# Substitutions in a nanobody directed at a RelE/ParE family toxin

The surface this nanobody covers combines helices with a neighbouring strand, and mixes hydrophobic side chains with acidic ones. It belongs to a type II toxin-antitoxin system RelE/ParE family toxin from Acidobacteriota. Nothing here was tested at the bench: all structures and effects on binding are computed.

Target sequence: MHELPLTADDHSVHSRGADTELAEAREWYAHQREDLDLEFMQSIDDAFSRIVANPHQYPNVYRSLRRCVVHRFPFAIFYELAVDEVKVIAVFHSRRDPERWKSRG

Starting nanobody: QVQLVESGGGLVQAGGSLRLSCAASGFTSIIYAMAWYRQAPGKEREWVAAILNLTNTPKYADSVKGRFTISRDNAKNTVYLQMNSLKPEDTAVYYCYVLSSSFYWGQGTQVTVSA

Computed backbone of the complex, before any changes:
């Protein structure tokens, strides 16, 4: 499992979307080793492909939130299902305080 | 405002081909995936194919592998489904699907494959 250091300032979680979290992680991995960002992107895409193919396959982990674990990297995609709607809430580092993603739900 | 405009459906004989298109506009967040689902009468909507945004990787349901090809024109933000060797079992309404900060469905386009 490739580790990303947790940021010291997590208080801005409400102002951040999954796009920002992905961009920051990609940039960090790009500086660690040649092609590690490409491996990260492949693992993220693979996780999204599992959600798209069958969004009900993952159980609720907190209220209406579901969690899809990203393989090889310490991330998970959190999403909600409503009738005919998947809402991507966050792409979080798996070691972050659970209250940060629970408050988005 | 988000819009999905589907086209390309129709009536075709078994063994024939069709190409579906879905033009996406109005997205302000990253698109994570673009996909096609289908729903035959009396059945649940099922996933057919997806193209993943970060690596541009196609994925297919087993029932269509080798016959269908999904592709994306990034300049037009359009996804295509090339359907070859069509079978009567492929008869369904085909829905474009886009996963971004939420997901969005198209209105659907009818594909009918006659024996």
């Amino acid at each position: 499992m490739h580790e990303l250091p947790l940021t010291a300032d997590d208080h801005s979680v409400h102002s951040r979307g999954a796009d920002t979290e992905l961009a920051e992680a990609r940039e960090w991995y790009a500086h660690q080793r040649e092609d590690l960002d490409l491996e990260f992107m492949q693992s993220i895409d693979d996780a999204f492909s599992r959600i798209v193919a069958n969004p009900h396959q993952y159980p609720n982990v907190y209220r209406s939130l579901r969690r899809c674990v990203v393989h090889r990297f310490p991330f998970a995609i959190f999403y909600e299902l409503a009738v005919d709607e998947v809402k991507v809430i966050a792409v979080f580092h798996s070691r972050r305080d659970p209250e940060r993603w629970k408050s988005r739900g | 405002q988000v819009q999905l405009v589907e086209s390309g459906g129709g009536l075709v004989q078994a063994g024939g081909s069709l190409r579906l298109s879905c033009a996406a506009s109005g997205f302000t967040s990253i698109i994570y995936a673009m996909a096609w689902y289908r729903q035959a009468p009396g059945k649940e909507r099922e996933w057919v194919a997806a193209i993943l945004n970060l690596t541009n990787t196609p994925k297919y349901a087993d029932s269509v592998k080798g016959r269908f090809t999904i592709s994306r024109d990034n300049a037009k933000n359009t996804v295509y489904l090339q359907m070859n060797s069509l079978k009567p079992e492929d008869t369904a309404v085909y829905y474009c699907y886009v996963l971004s900060s939420s997901f969005y469905w198209g209105q659907g386009t009818q594909v009918t494959v006659s024996a």

Numbering is sequential along each chain, with no antibody scheme. Labels such as D45 denote target residues, while nanobody residues are given by position. Each round alters the parent, the best design so far, and is compared with it.

## Round 1: position 54

The substitution is L to R at position 54, in CDR2, where leucine rests against M41, I44 and D45. Predicted affinity falls sharply. Arginine forms a salt bridge with D45 but loses I44 and approaches the positively charged R26. Repulsion and poorer hydrophobic packing probably outweigh the new bridge.

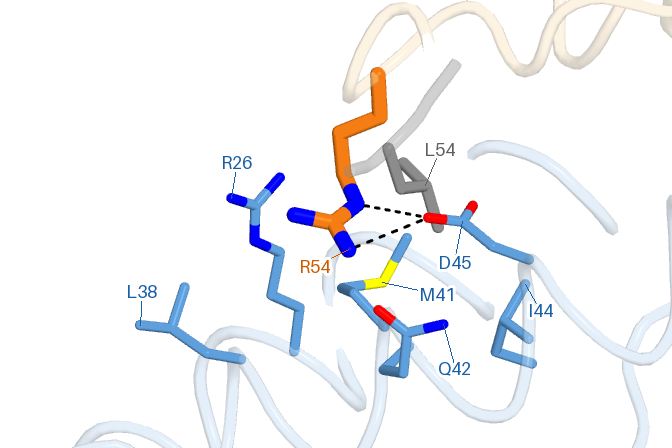
L to R at position 54 near R26, M41, I44 and D45, with the old side chain gray, the new one orange and target residues blue. These views use one predicted model apiece and draw its polar contacts as dashes; the text goes by what most predictions agree on, which may be fewer bonds.

## Round 2: positions 29 and 30

CDR1 receives S to H at position 29 and I to R at position 30. Serine grazes D19, while isoleucine lies against it and makes a backbone hydrogen bond. The variant is a poorer predicted binder. The bond survives, but arginine gives up the packing and sits near R26. Repulsion is again plausible, although histidine may contribute.

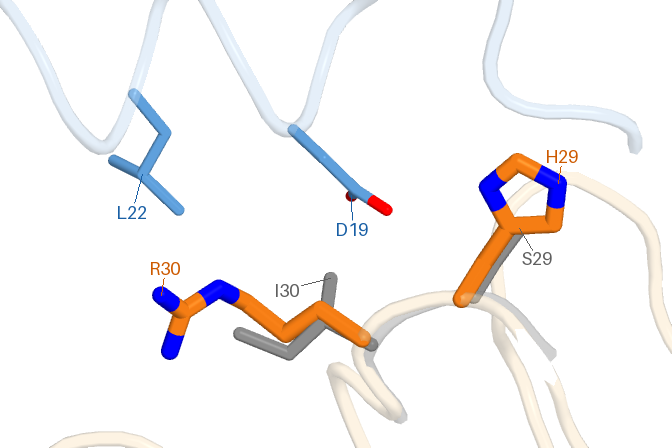
S to H at position 29 and I to R at position 30, with D19 and L22.

## Round 3: positions 33 and 55

A to L at position 33, in CDR1, accompanies T to R at position 55, in CDR2. Alanine scarcely reaches V52; threonine contacts M41 and Q42 and hydrogen-bonds to D45. This design comes out far behind in the prediction. The model cannot place it reliably, and either larger side chain might crowd the interface.

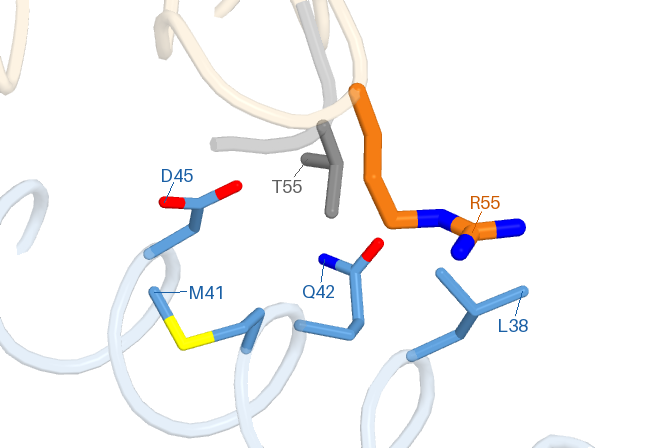
T to R at position 55, with M41, Q42 and D45.

## Round 4: position 52

L to V at position 52 alters a CDR2 residue lying across D45, F48 and S49. Predicted affinity is lower. Valine keeps D45 and S49 but loses F48, which suggests that it is too short to reach the aromatic ring.

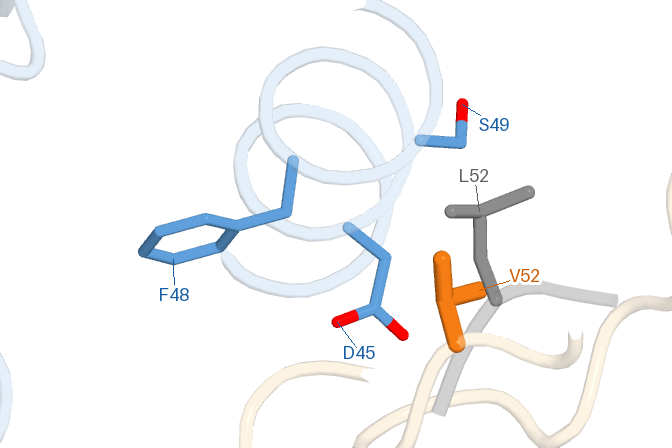
L to V at position 52, with D45, F48 and S49.

## Round 5: position 97

At the base of CDR3, Y to F at position 97 removes the hydroxyl from a ring resting on V52. The result is a better predicted binder and becomes the parent. Phenylalanine keeps the same contact, so the gain may come from no longer placing a polar group beside a hydrophobic patch.

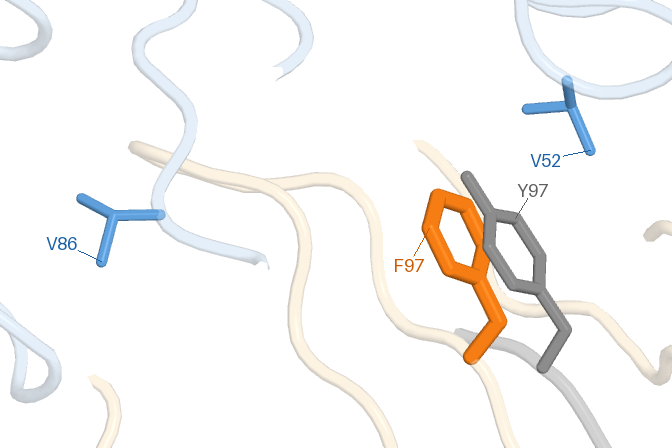
Y to F at position 97, with V52 and V86.

## Round 6: positions 55 and 103

T to V at position 55 is paired with F to S at position 103, in CDR3. Threonine touches M41, Q42 and D45; phenylalanine, as modelled in this parent, lies against P55, L81 and K87. Predicted affinity rises, and both substitutions are carried forward.

Valine retains the backbone bond to D45 but loses the side-chain bond and the M41 contact. Serine hydrogen-bonds to the V86 backbone through both main chain and side chain, while tryptophan at position 105 bonds to the D84 backbone. A smaller residue may let CDR3 settle along the strand, though neither substitution is tested alone.

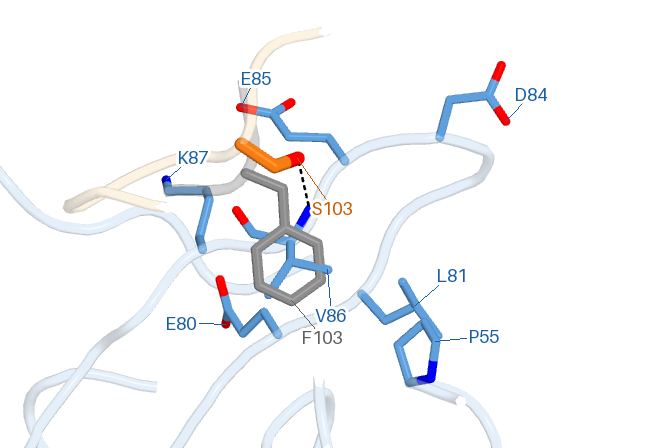
F to S at position 103, with P55, L81, V86 and K87.

## Round 7: position 100

S to T at position 100 enlarges a CDR3 residue that only brushes V88. Predicted affinity is essentially unchanged, and the parent stays. Threonine is equally peripheral, so its extra methyl group apparently adds little.

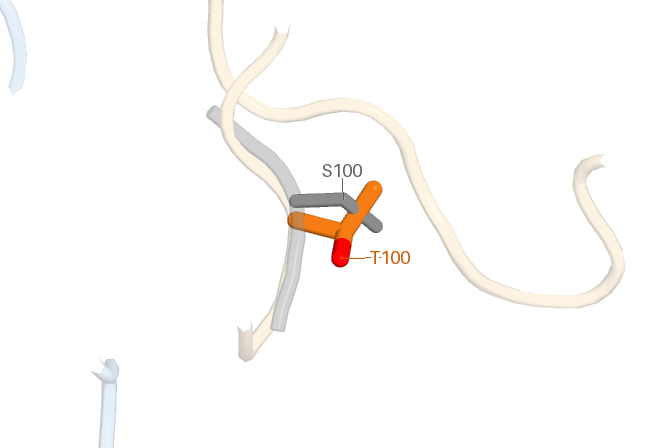
S to T at position 100, with no target residue near enough to be drawn.

## Round 8: position 99

The substitution is L to I at position 99, where CDR3 meets F48, V86 and V88. By the model, the variant is less likely to bind. Isoleucine keeps V86 but exchanges F48 and V88 for V52, which the ring at position 97 no longer touches. Since the two residues are isomers, shape is the likely cause.

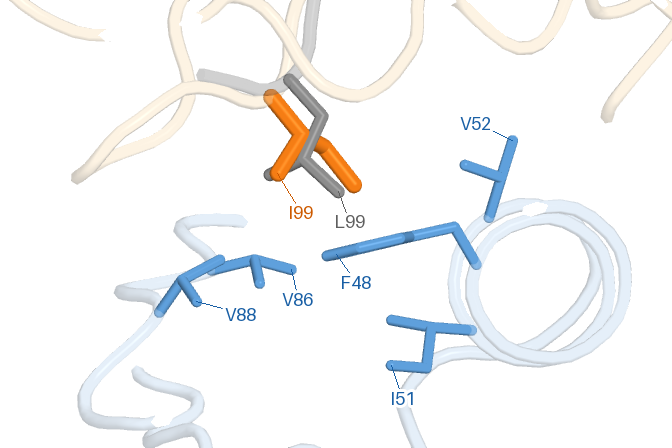
L to I at position 99, with F48, V52, V86 and V88.

## Round 9: positions 30 and 97

I to M at position 30 comes with F to T at position 97. The old residues contact D19 and V52, respectively. The pair comes out behind in the prediction. Methionine keeps D19 and adds L22, but threonine makes no lasting target contact. Losing the ring against V52 is the likelier, though unisolated, cause.

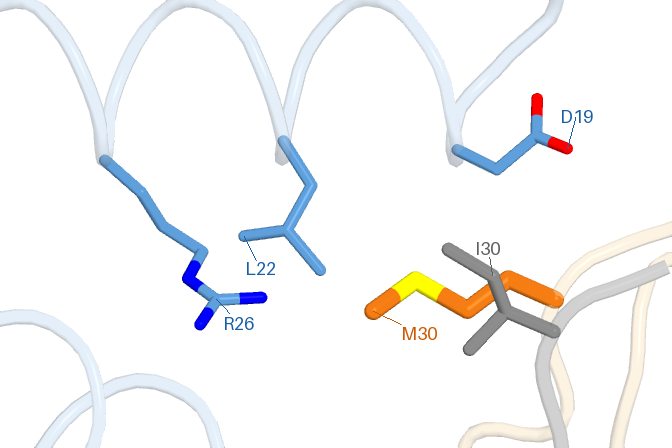
I to M at position 30, with D19, L22 and R26.

## Round 10: position 52

L to M at position 52 replaces the leucine spanning D45, F48 and S49. Predicted affinity holds level, and leucine stays. Methionine reproduces these contacts, consistent with a need for a hydrophobic side chain long enough to reach F48.

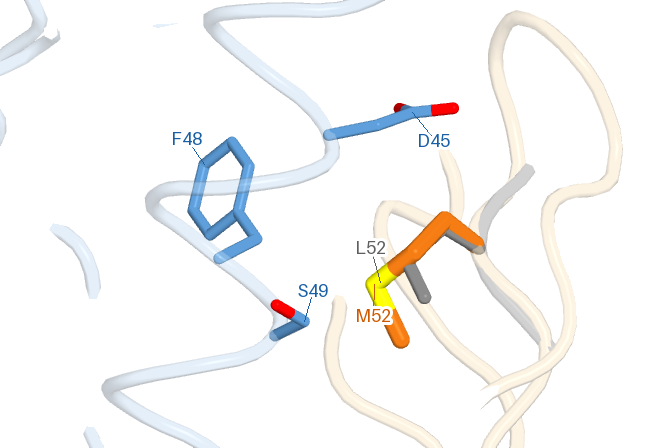
L to M at position 52, with D45, F48 and S49.

## Round 11: positions 55 and 101

V to T at position 55 is combined with S to N at position 101. Valine touches Q42 and D45, and serine pairs backbone to backbone with V88. The prediction shows no clear difference, so neither is kept. Threonine regains M41 and its side-chain bond to D45, while asparagine preserves the backbone pairing. This hints that the gain in round 6 owes more to position 103.

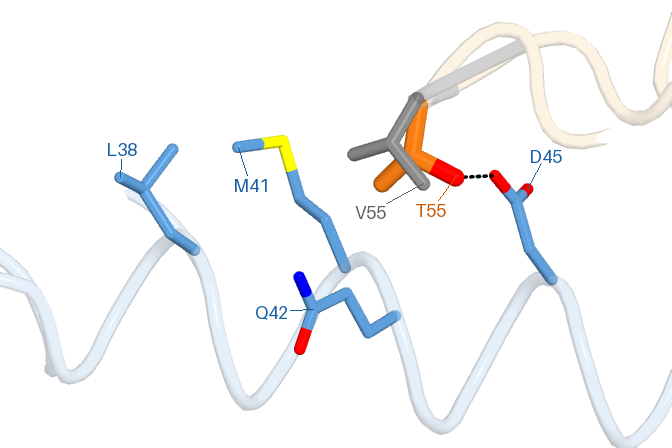
V to T at position 55, with M41, Q42 and D45.

## Round 12: positions 52 and 99

L to Q at position 52 and L to Y at position 99 alter leucines that both touch F48. Predicted affinity is much lower, and no dependable binding geometry emerges. Glutamine's polarity, tyrosine's bulk or both may disrupt this hydrophobic centre.

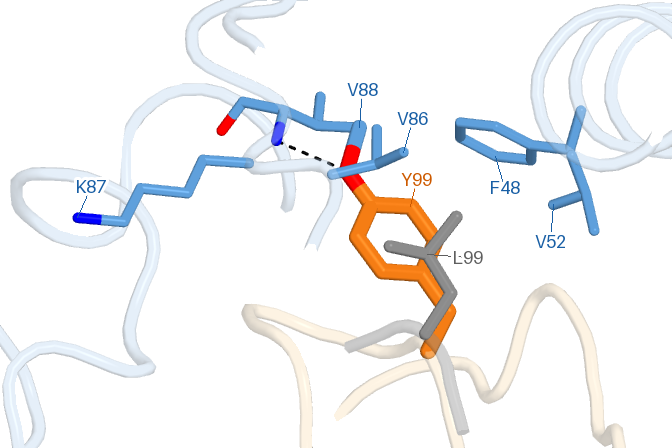
L to Y at position 99, with F48, V86 and V88.

## Round 13: positions 100 and 103

CDR3 takes S to W at position 100 and S to Y at position 103. The first serine skims V88, and the second hydrogen-bonds to V86. The design is a far poorer predicted binder, with an uncertain placement. Large rings may keep the loop off the strand, but their separate effects are unknown.

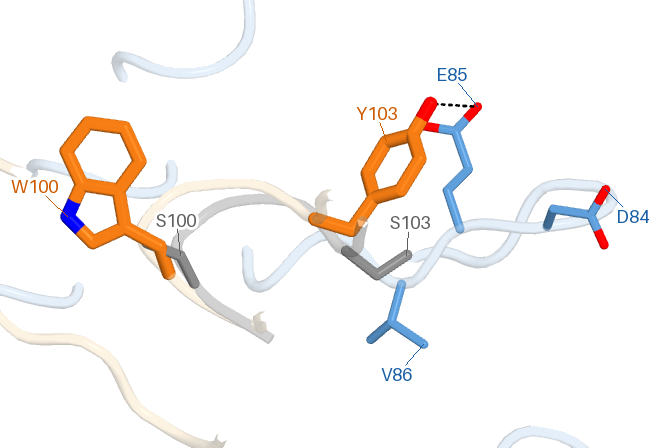
S to W at position 100 and S to Y at position 103, with D84, E85 and V86.

## Round 14: positions 35 and 57

A to G at position 35 and T to P at position 57 replace residues in marginal contact with V52 and D45, respectively. Predicted affinity falls. Neither new residue holds a target contact, and position 54 loses I44, although position 56 gains Q42 and D45. Altered backbone preferences may reshape the binding surface.

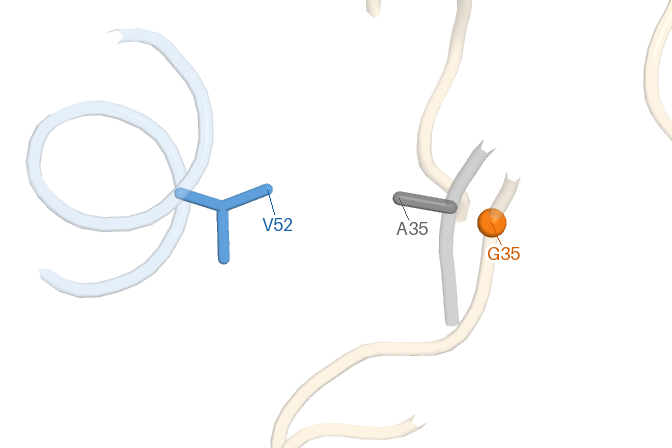
A to G at position 35, with V52.

## Round 15: positions 100 and 102

S to D at position 100 joins S to N at position 102. These serines lie at the fringe of the interface, the first by V88 and the second by E85, V86 and K87. The variant ties with the parent in the prediction and is not kept. Both replacements remain peripheral, which probably explains the tolerance.

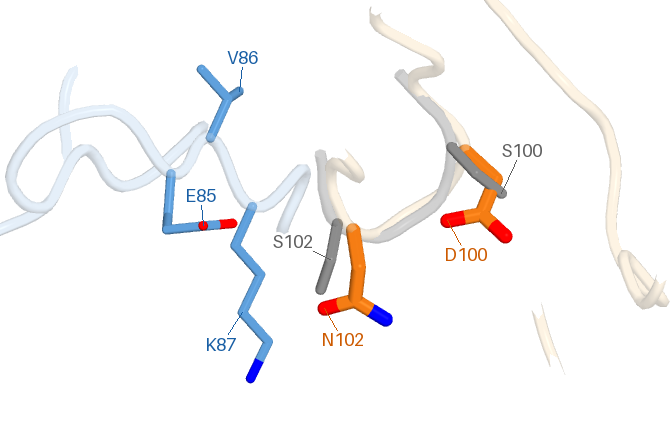
S to D at position 100 and S to N at position 102, with E85, V86 and K87.

## Round 16: positions 52 and 53

L to M at position 52 is paired with N to G at position 53. Leucine covers D45, F48 and S49, whereas asparagine hardly meets D45. This design comes out ahead in the prediction and becomes the parent.

Contacts at both positions are unchanged, but framework positions 37 and 105 gain packing against V52 and D84. Methionine alone was neutral in round 10, which points to glycine, alone or together with it. The contacts offer little explanation; glycine may ease the CDR2 turn.

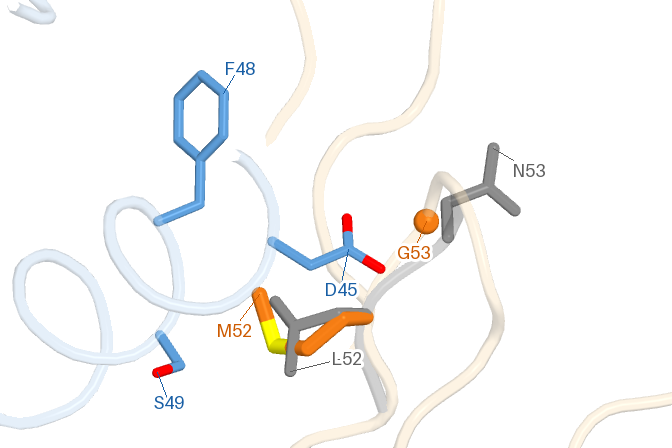
L to M at position 52 and N to G at position 53, with D45, F48 and S49.

## Round 17: position 32

Y to E at position 32 replaces a CDR1 tyrosine that hydrogen-bonds to D19 and rests against F48 and V88. Predicted affinity is lower. Glutamate keeps F48 but loses V88 and the hydrogen bond, and its negative charge probably repels the nearby D19.

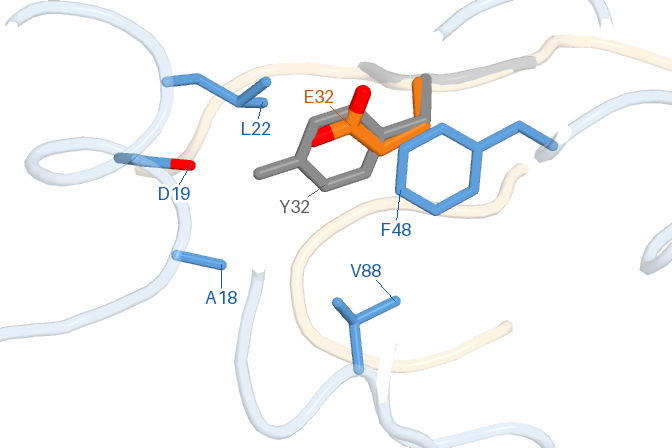
Y to E at position 32, with D19, F48 and V88.

## The best design and what the target asks of a binder

The design from round 16 is best overall and is a far better predicted binder than the start, with a confidently modelled interface. It carries M at position 52, G at 53, V at 55, F at 97 and S at 103.

Final nanobody: QVQLVESGGGLVQAGGSLRLSCAASGFTSIIYAMAWYRQAPGKEREWVAAIMGLVNTPKYADSVKGRFTISRDNAKNTVYLQMNSLKPEDTAVYYCFVLSSSSYWGQGTQVTVSA

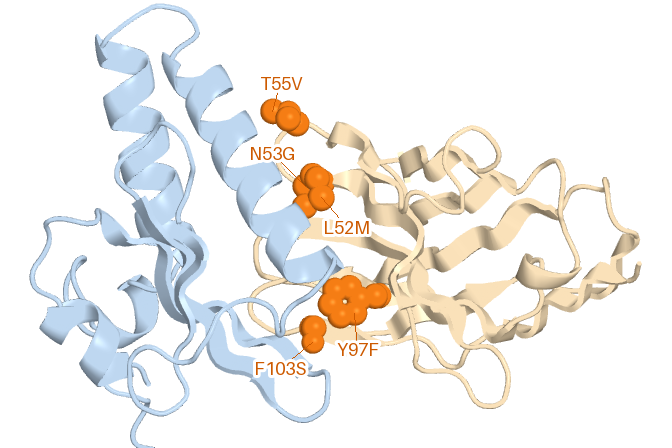
The final complex, with the target pale blue, the nanobody pale orange and side chains differing from the start as orange spheres.

The predictions favor well-fitted hydrophobic coverage of F48 and its neighbours: leucine or methionine at position 52, leucine at 99, and tyrosine at 32, which also bonds to D19. Phenylalanine at 97 suits V52, and leucine at 54 suits M41 and I44. In CDR2, glycine is favored at 53, while valine and threonine both appear acceptable at 55.

Along the strand, the predictions favor backbone pairing from positions 101 and 103 to V88 and V86, probably helped by a small serine at 103. Positions 100 and 102 tolerate modest polar replacements.

They disfavor arginine near R26, negative charge beside D19, and valine at 52 or isoleucine at 99, both of which lose F48. On the weaker evidence of paired substitutions, they also argue against added bulk at positions 33, 55, 99, 100 and 103.